Nanobody design against a Streptomyces Fic family toxin

A tryptophan on a helix near the N-terminus is the most distinctive residue of this site on the toxin component of a Streptomyces Fic family toxin-antitoxin system. The binder is a 113-residue nanobody, numbered sequentially along its chain. Every structure and every effect on binding here is a computational prediction, not a measurement.

Target sequence: MDLTIDLPWLLELARTQLGDPDVTDWGALEAARARHCFRVMDGLIYDQPHHRAAALFHSLCRVPALEHSNALFGITVAAGYLHASGRTARFTAKEAADLAEQVTAGDVDIRALADTLKEWTERA

Starting nanobody: DVQLQASGGGSVQAGGSLRLSCVASQNVLSFISIGWYRQVPGSQRERVALIFLSLIIYAGSVEGRFTISRDNAKNSIYLQMNNLKPEDSAVYYCRAFKLSAYWGQGTQVTVSS

The two are predicted to dock like this:
Amino acid sequence: MDLTIDLPWLLELARTQLGDPDVTDWGALEAARARHCFRVMDGLIYDQPHHRAAALFHSLCRVPALEHSNALFGITVAAGYLHASGRTARFTAKEAADLAEQVTAGDVDIRALADTLKEWTERA
Amino acid sequence: DVQLQASGGGSVQAGGSLRLSCVASQNVLSFISIGWYRQVPGSQRERVALIFLSLIIYAGSVEGRFTISRDNAKNSIYLQMNNLKPEDSAVYYCRAFKLSAYWGQGTQVTVSS
């Protein structure tokens, strides 16, 4: 089953995990939500859970929606999404921080990000 | 379709201990977060303790005194409450989140001086 999430879901994670930062760009939130579940013709563009998690992660880091903690928001959302999809990612705090910084800097495209997230779901 | 049943409340004197239990109708590992909130009449519910994936978060007022834990075999989480104070008196609720939030019914904790 292809899981898709909504704005209340994103706000729940921001509220409970990031100290409820103000939303400074609602369009950025909606763009991330719309991107991960975008459909053309017969299906989702991001047709695997790790592709959809990457779409969320990439958008939230590259286009800040919150007054602070946007890098942490991206990885928090991706990890929550993968877990809810039955594909828990395993990573250290340093790995998460390093990846989120690289995405924020524009050093990692969405394809490379998806590959990394997939690898993290395959760890023992 | 998710049911949460909280229990273990009661009356104790200040300095005492209680252990709350919450039984879920599905595997507690399947939730993104699961934990405990409390409410005093006339106030909003406040977060007491939360398990988010593998991270445990406590309210500052209970840190060091309360311990949240889970037992996957029994689909349960627990809140061990030590060194209870009168200000800990409240109705305690368990809450889980995956696609939406689910609340259990409350269990009353009363701490007398």

Each round edits the template, meaning the best nanobody so far.

Round 1. S30N and I32Y alter CDR1, where S30 grazes the target's H83 and I32 rests against its W9, G80 and A84. Predicted binding seems far weaker than the template's, and the edits are dropped. The variant has no reliable pose. Tyrosine may be too large for the space isoleucine fills, though the two edits are not separated here.

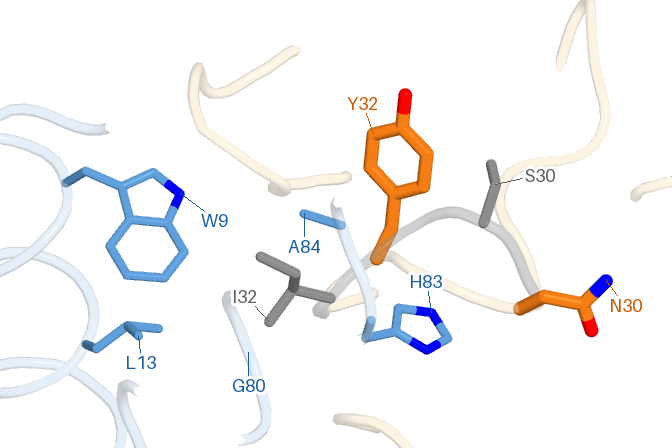
I32Y and S30N laid onto the template's pose near target W9, G80, H83 and A84, with old side chains gray, new ones orange and target residues blue. These views use one predicted model apiece and draw its polar contacts as dashes; the text counts only contacts that most of the models share.

Round 2. K98R replaces a CDR3 lysine that lies against the target's A84 and hydrogen-bonds through its backbone to W9. The change helps predicted binding and enters the template. Arginine keeps both contacts and adds a hydrogen bond to the backbone of A84. That bond probably explains the gain, since the guanidinium group offers more donors than lysine's amine.

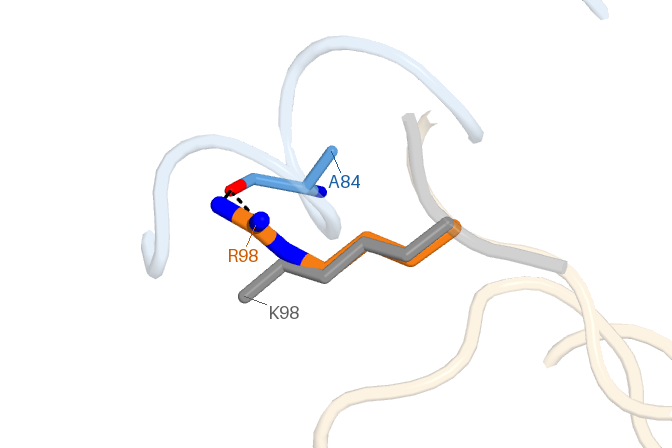
K98R beside target A84.

Round 3. L53H changes a CDR2 leucine touching the target's A79 and H83. R95W removes a CDR3 arginine that forms a salt bridge with target E12, close to the like-charged R15. The pair is expected to weaken binding greatly and is discarded. H53 keeps A79 but trades H83 for T88 and F91, while W95 leans on T16. Binder S33 gains a hydrogen bond to target Q17, and binder R98 stops packing against A84. Losing the salt bridge and the leucine's fit probably outweighs the new contacts.

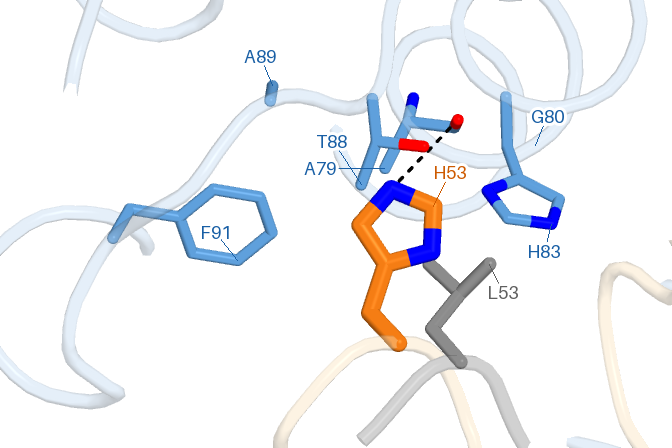
L53H among target A79, H83, T88 and F91.

Round 4. F31W, F52L, F97Y and L99F span all three CDRs. F31 hydrogen-bonds through its backbone to the target's H83, F52 covers L13, Q17 and T76, F97 sits against W9 and E12, and L99 meets L3. This binder is predicted to stick far worse than the template, which stays. No dependable pose emerges. Reshaping so many contact residues may spoil the fit, but no single edit can be blamed.

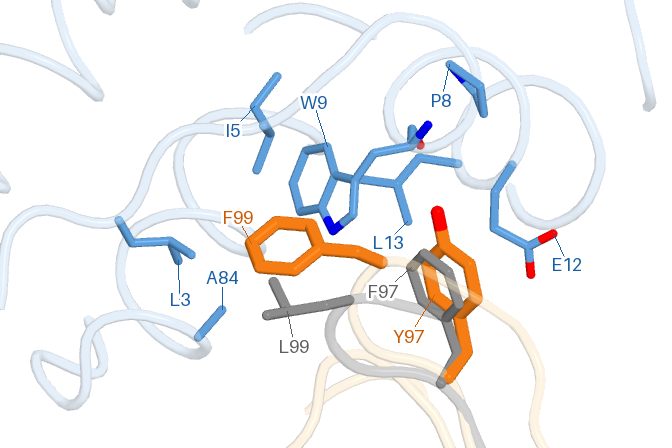
F97Y and L99F laid onto the template's pose near target L3, W9, E12 and L13.

Round 5. L55F in CDR2 and S100R in CDR3 replace residues with no lasting target contact. Modelled binding improves, and both are carried forward. F55 brushes the target's F91, while R100 makes no stable contact. An aromatic pairing at the rim could help, but the touch is light and neither edit is tested alone.

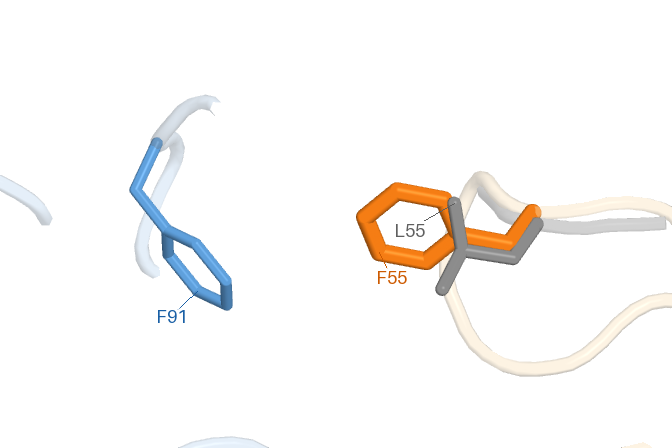
L55F beside target F91.

Round 6. S30N and F31N change neighbours in CDR1: S30 skims the target's H83, and the F31 backbone hydrogen-bonds to it. By the model's reckoning, the variant is a weaker binder than the template and is set aside. N31 keeps the backbone bond, and N30 lightly touches H83, A84 and G86, so the contacts do not explain the loss. The pose survives S30N here, which suggests I32Y was the more disruptive edit in round 1.

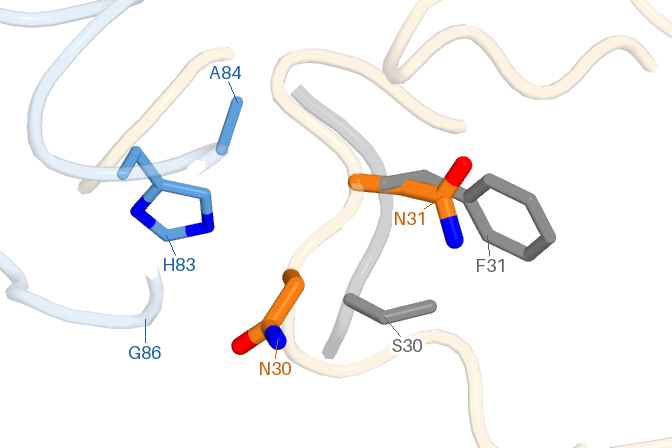
S30N and F31N near target H83, A84 and G86.

Round 7. S54E puts an acid in place of a CDR2 serine that has no regular target contact. Predicted binding seems level with the template's, so serine stays. E54 forms a salt bridge with the target's R90. Ion pairs at an interface's edge compete with water, which may be why this one brings no clear benefit.

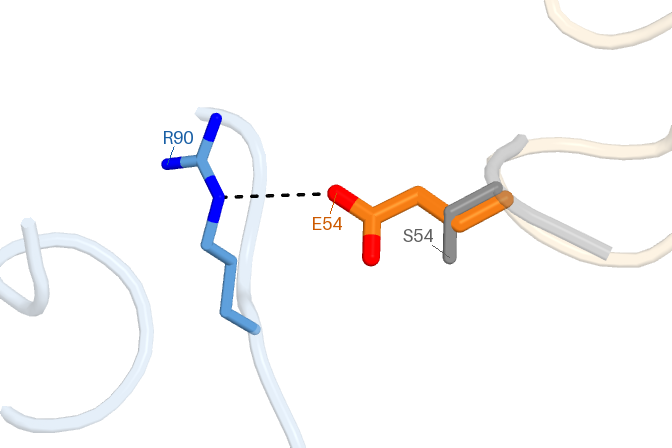
S54E beside target R90.

Round 8. S30N, I32L, F52G and R98Y come together. S30 grazes the target's H83, I32 contacts W9, G80 and A84, F52 covers L13, Q17 and T76, and R98 hydrogen-bonds to W9 and A84. The combination hurts predicted binding badly and is not kept. The binder cannot be placed with confidence. Glycine removes a whole packing ring and tyrosine lacks arginine's donor group, so several causes are plausible.

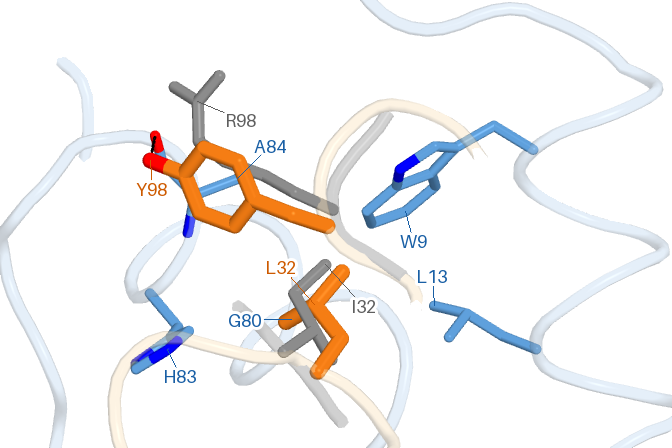
I32L and R98Y near target W9, L13, H83 and A84.

Round 9. F31D and L53F alter two residues that meet the target's H83, F31 through its backbone and L53 through its side chain, which also touches A79. The edits are expected to weaken binding sharply, and the template stands. The pose becomes uncertain. A rigid ring may fit poorly in leucine's place, or a charge may be unwelcome at 31.

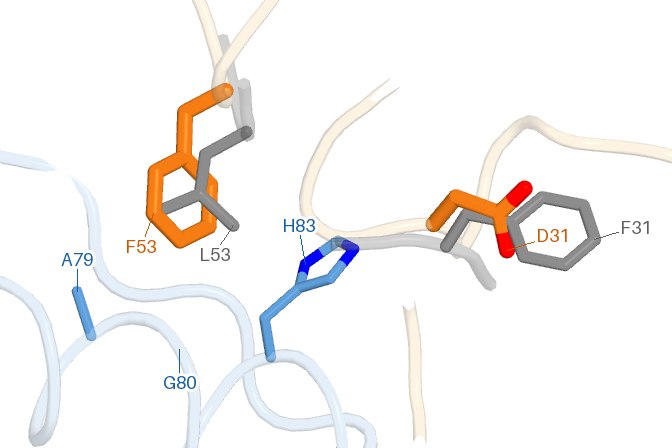
L53F and F31D near target A79, G80 and H83.

Round 10. L53I moves the branch point of the side chain against the target's A79 and H83, while F97R replaces the ring against W9 and E12. The binder bearing both is predicted to stick much worse than the template and is dropped. It has no trustworthy pose. Arginine could in principle pair with E12, but losing aromatic packing probably costs more; the altered shape at 53 may also contribute.

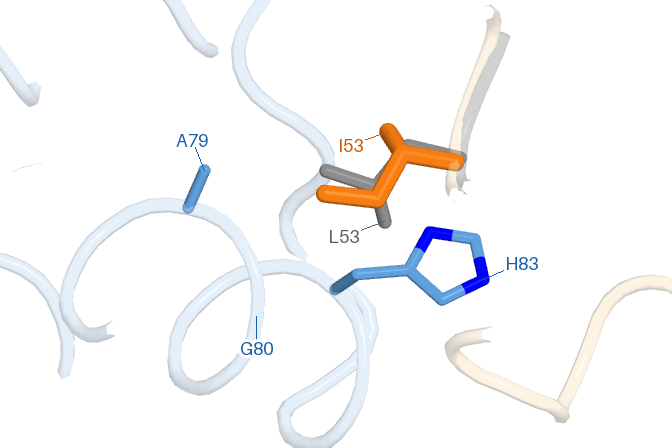
L53I laid onto the template's pose near target A79, G80 and H83.

Round 11. L29S changes a CDR1 residue whose backbone hydrogen-bonds to the target's H83, and A101P changes a CDR3 residue without persistent target contact. Computed binding improves, and both join the template. S29 keeps the bond and P101 gains no contact, so the interface offers no direct explanation. Proline may stiffen CDR3, or shedding an unneeded greasy side chain may help.

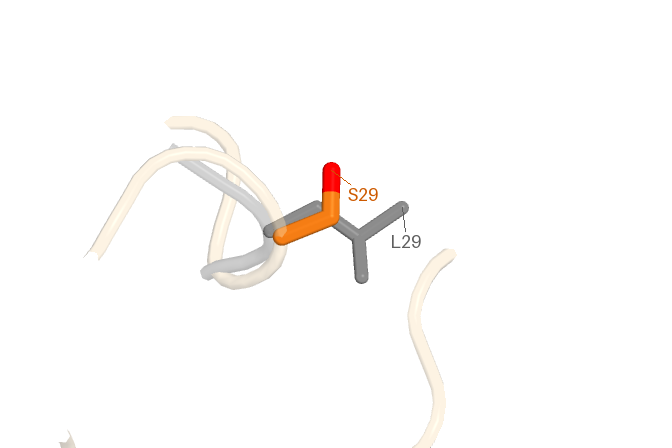
L29S, with no target residue close enough to be drawn.

Round 12. S29D adds a negative charge at the same position, where serine's backbone bonds to the target's H83. By the model's reckoning, the variant is about as good a binder as the template, and serine is retained. D29 makes the same bond, as leucine did, suggesting that the main chain does the work here.

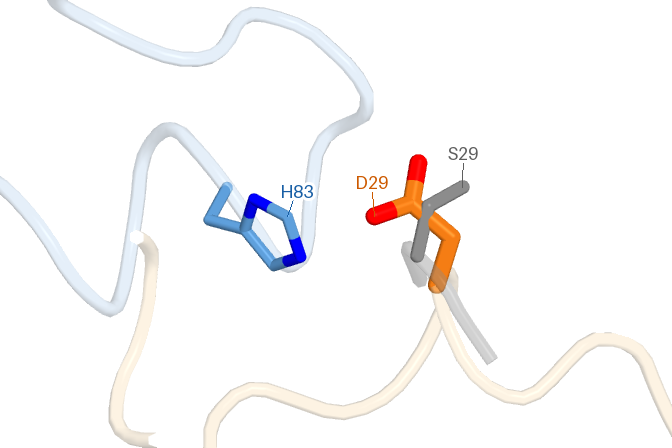
S29D near target H83.

Round 13. S29N again varies the residue bonded to the target's H83, and F97H replaces the ring now lying against W9, E12 and L13. Predicted binding seems far below the template's, and neither edit is kept. No convincing pose is found. Since position 29 accepts leucine, serine and aspartate, the likelier cause is histidine, which is smaller and more polar than the phenylalanine that suits this largely nonpolar patch.

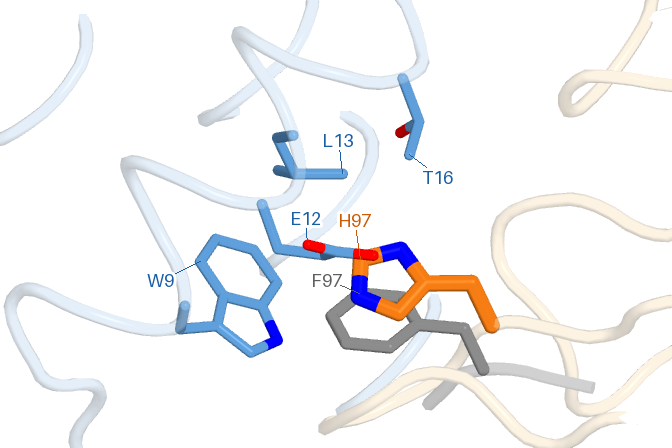
F97H among target W9, E12, L13 and T16.

Round 14. I32A, F52S, R98V and L99G all shorten side chains. I32 contacts the target's W9, G80 and A84, F52 meets Q17 and T76, R98 bonds to W9 and A84, and L99 touches L3. The changes severely hurt predicted binding and are discarded. The binder's placement is no longer reliable, probably because so much packing surface disappears at once.

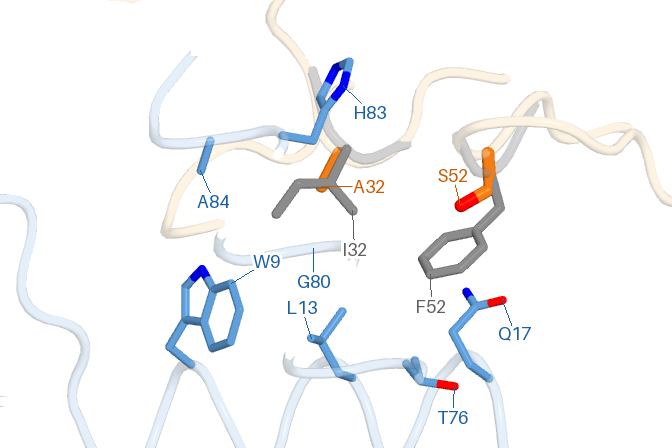
I32A and F52S laid onto the template's pose near target W9, Q17, T76 and A84.

Round 15. F31M and I34V in CDR1 accompany L50I and I57S in CDR2. The F31 backbone bonds to the target's H83, I34 has no stable target contact, and L50 and I57 just reach Q17. The set is expected to improve binding and becomes the template. M31 keeps the bond, V34 still makes no contact, I50 brushes T16 and Q17, and S57 loses its light touch. The binder's unchanged I32 now also packs against target L13 and H83. CDR1 may settle more snugly, though no one edit can take the credit.

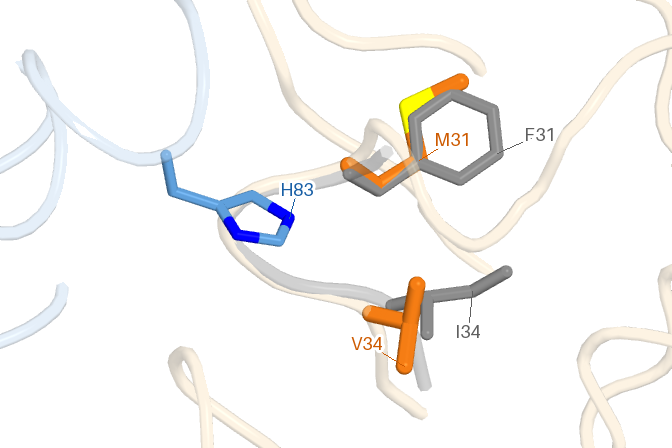
F31M and I34V near target H83.

Round 16. F52H and L53Y put polar rings in CDR2, where F52 rests on the target's Q17 and T76, and L53 on A79 and H83. This binder is predicted to stick far worse than the template, which is kept. Its pose is unresolved. Added polarity at both positions, or bulk at 53, may upset the close nonpolar fit.

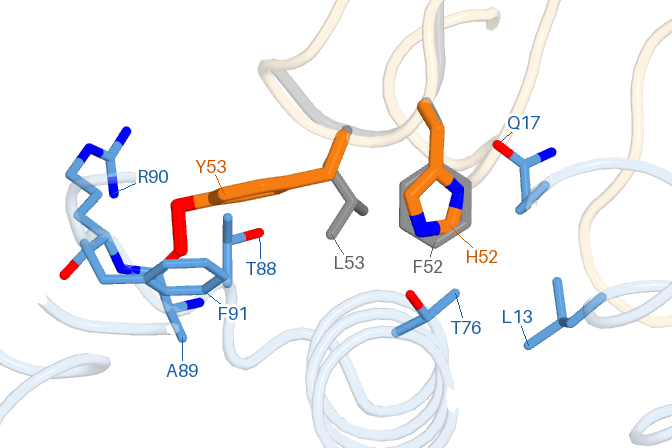
L53Y and F52H near target L13, Q17, T76 and F91.

The best design overall comes from round 15 and carries L29S, F31M, I34V, L50I, L55F, I57S, K98R, S100R and A101P. It has a confidently modelled interface and is predicted to bind far better than the starting nanobody.

Final nanobody: DVQLQASGGGSVQAGGSLRLSCVASQNVSSMISVGWYRQVPGSQRERVAIIFLSFISYAGSVEGRFTISRDNAKNSIYLQMNNLKPEDSAVYYCRAFRLRPYWGQGTQVTVSS

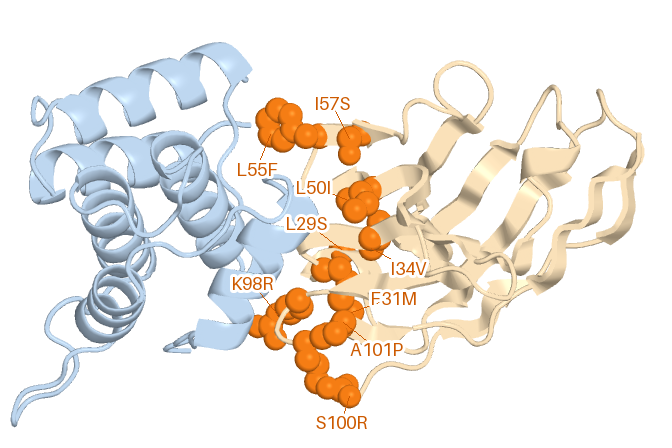
The final complex, with the target pale blue, the binder pale orange and side chains that differ from the start as orange spheres.

The predictions favor a nonpolar binder core spanning the target helices that carry W9 and H83. Binder I32 fits among W9, L13, G80, H83 and A84, and F97 covers W9, E12 and L13. Binder F52 lies against Q17 and T76, L53 against A79 and H83, and L99 against L3. Every variant that changes any of these five ranks far lower, though always with multiple edits, so their individual importance is inferred.

Around this core, the predictions favor arginine at binder position 98 to reach the backbone of target A84, the only gain traced to one edit, and keeping R95 paired with target E12. Binder positions 29 and 31 hold target H83 through their backbones. Small polar residues suit 29, while methionine or phenylalanine appears preferable at 31. Phenylalanine at 55 settles against target F91 in the final design, whereas a salt bridge to target R90 adds no clear predicted benefit. The changes to avoid are those that enlarge, shrink or add polarity to the core side chains.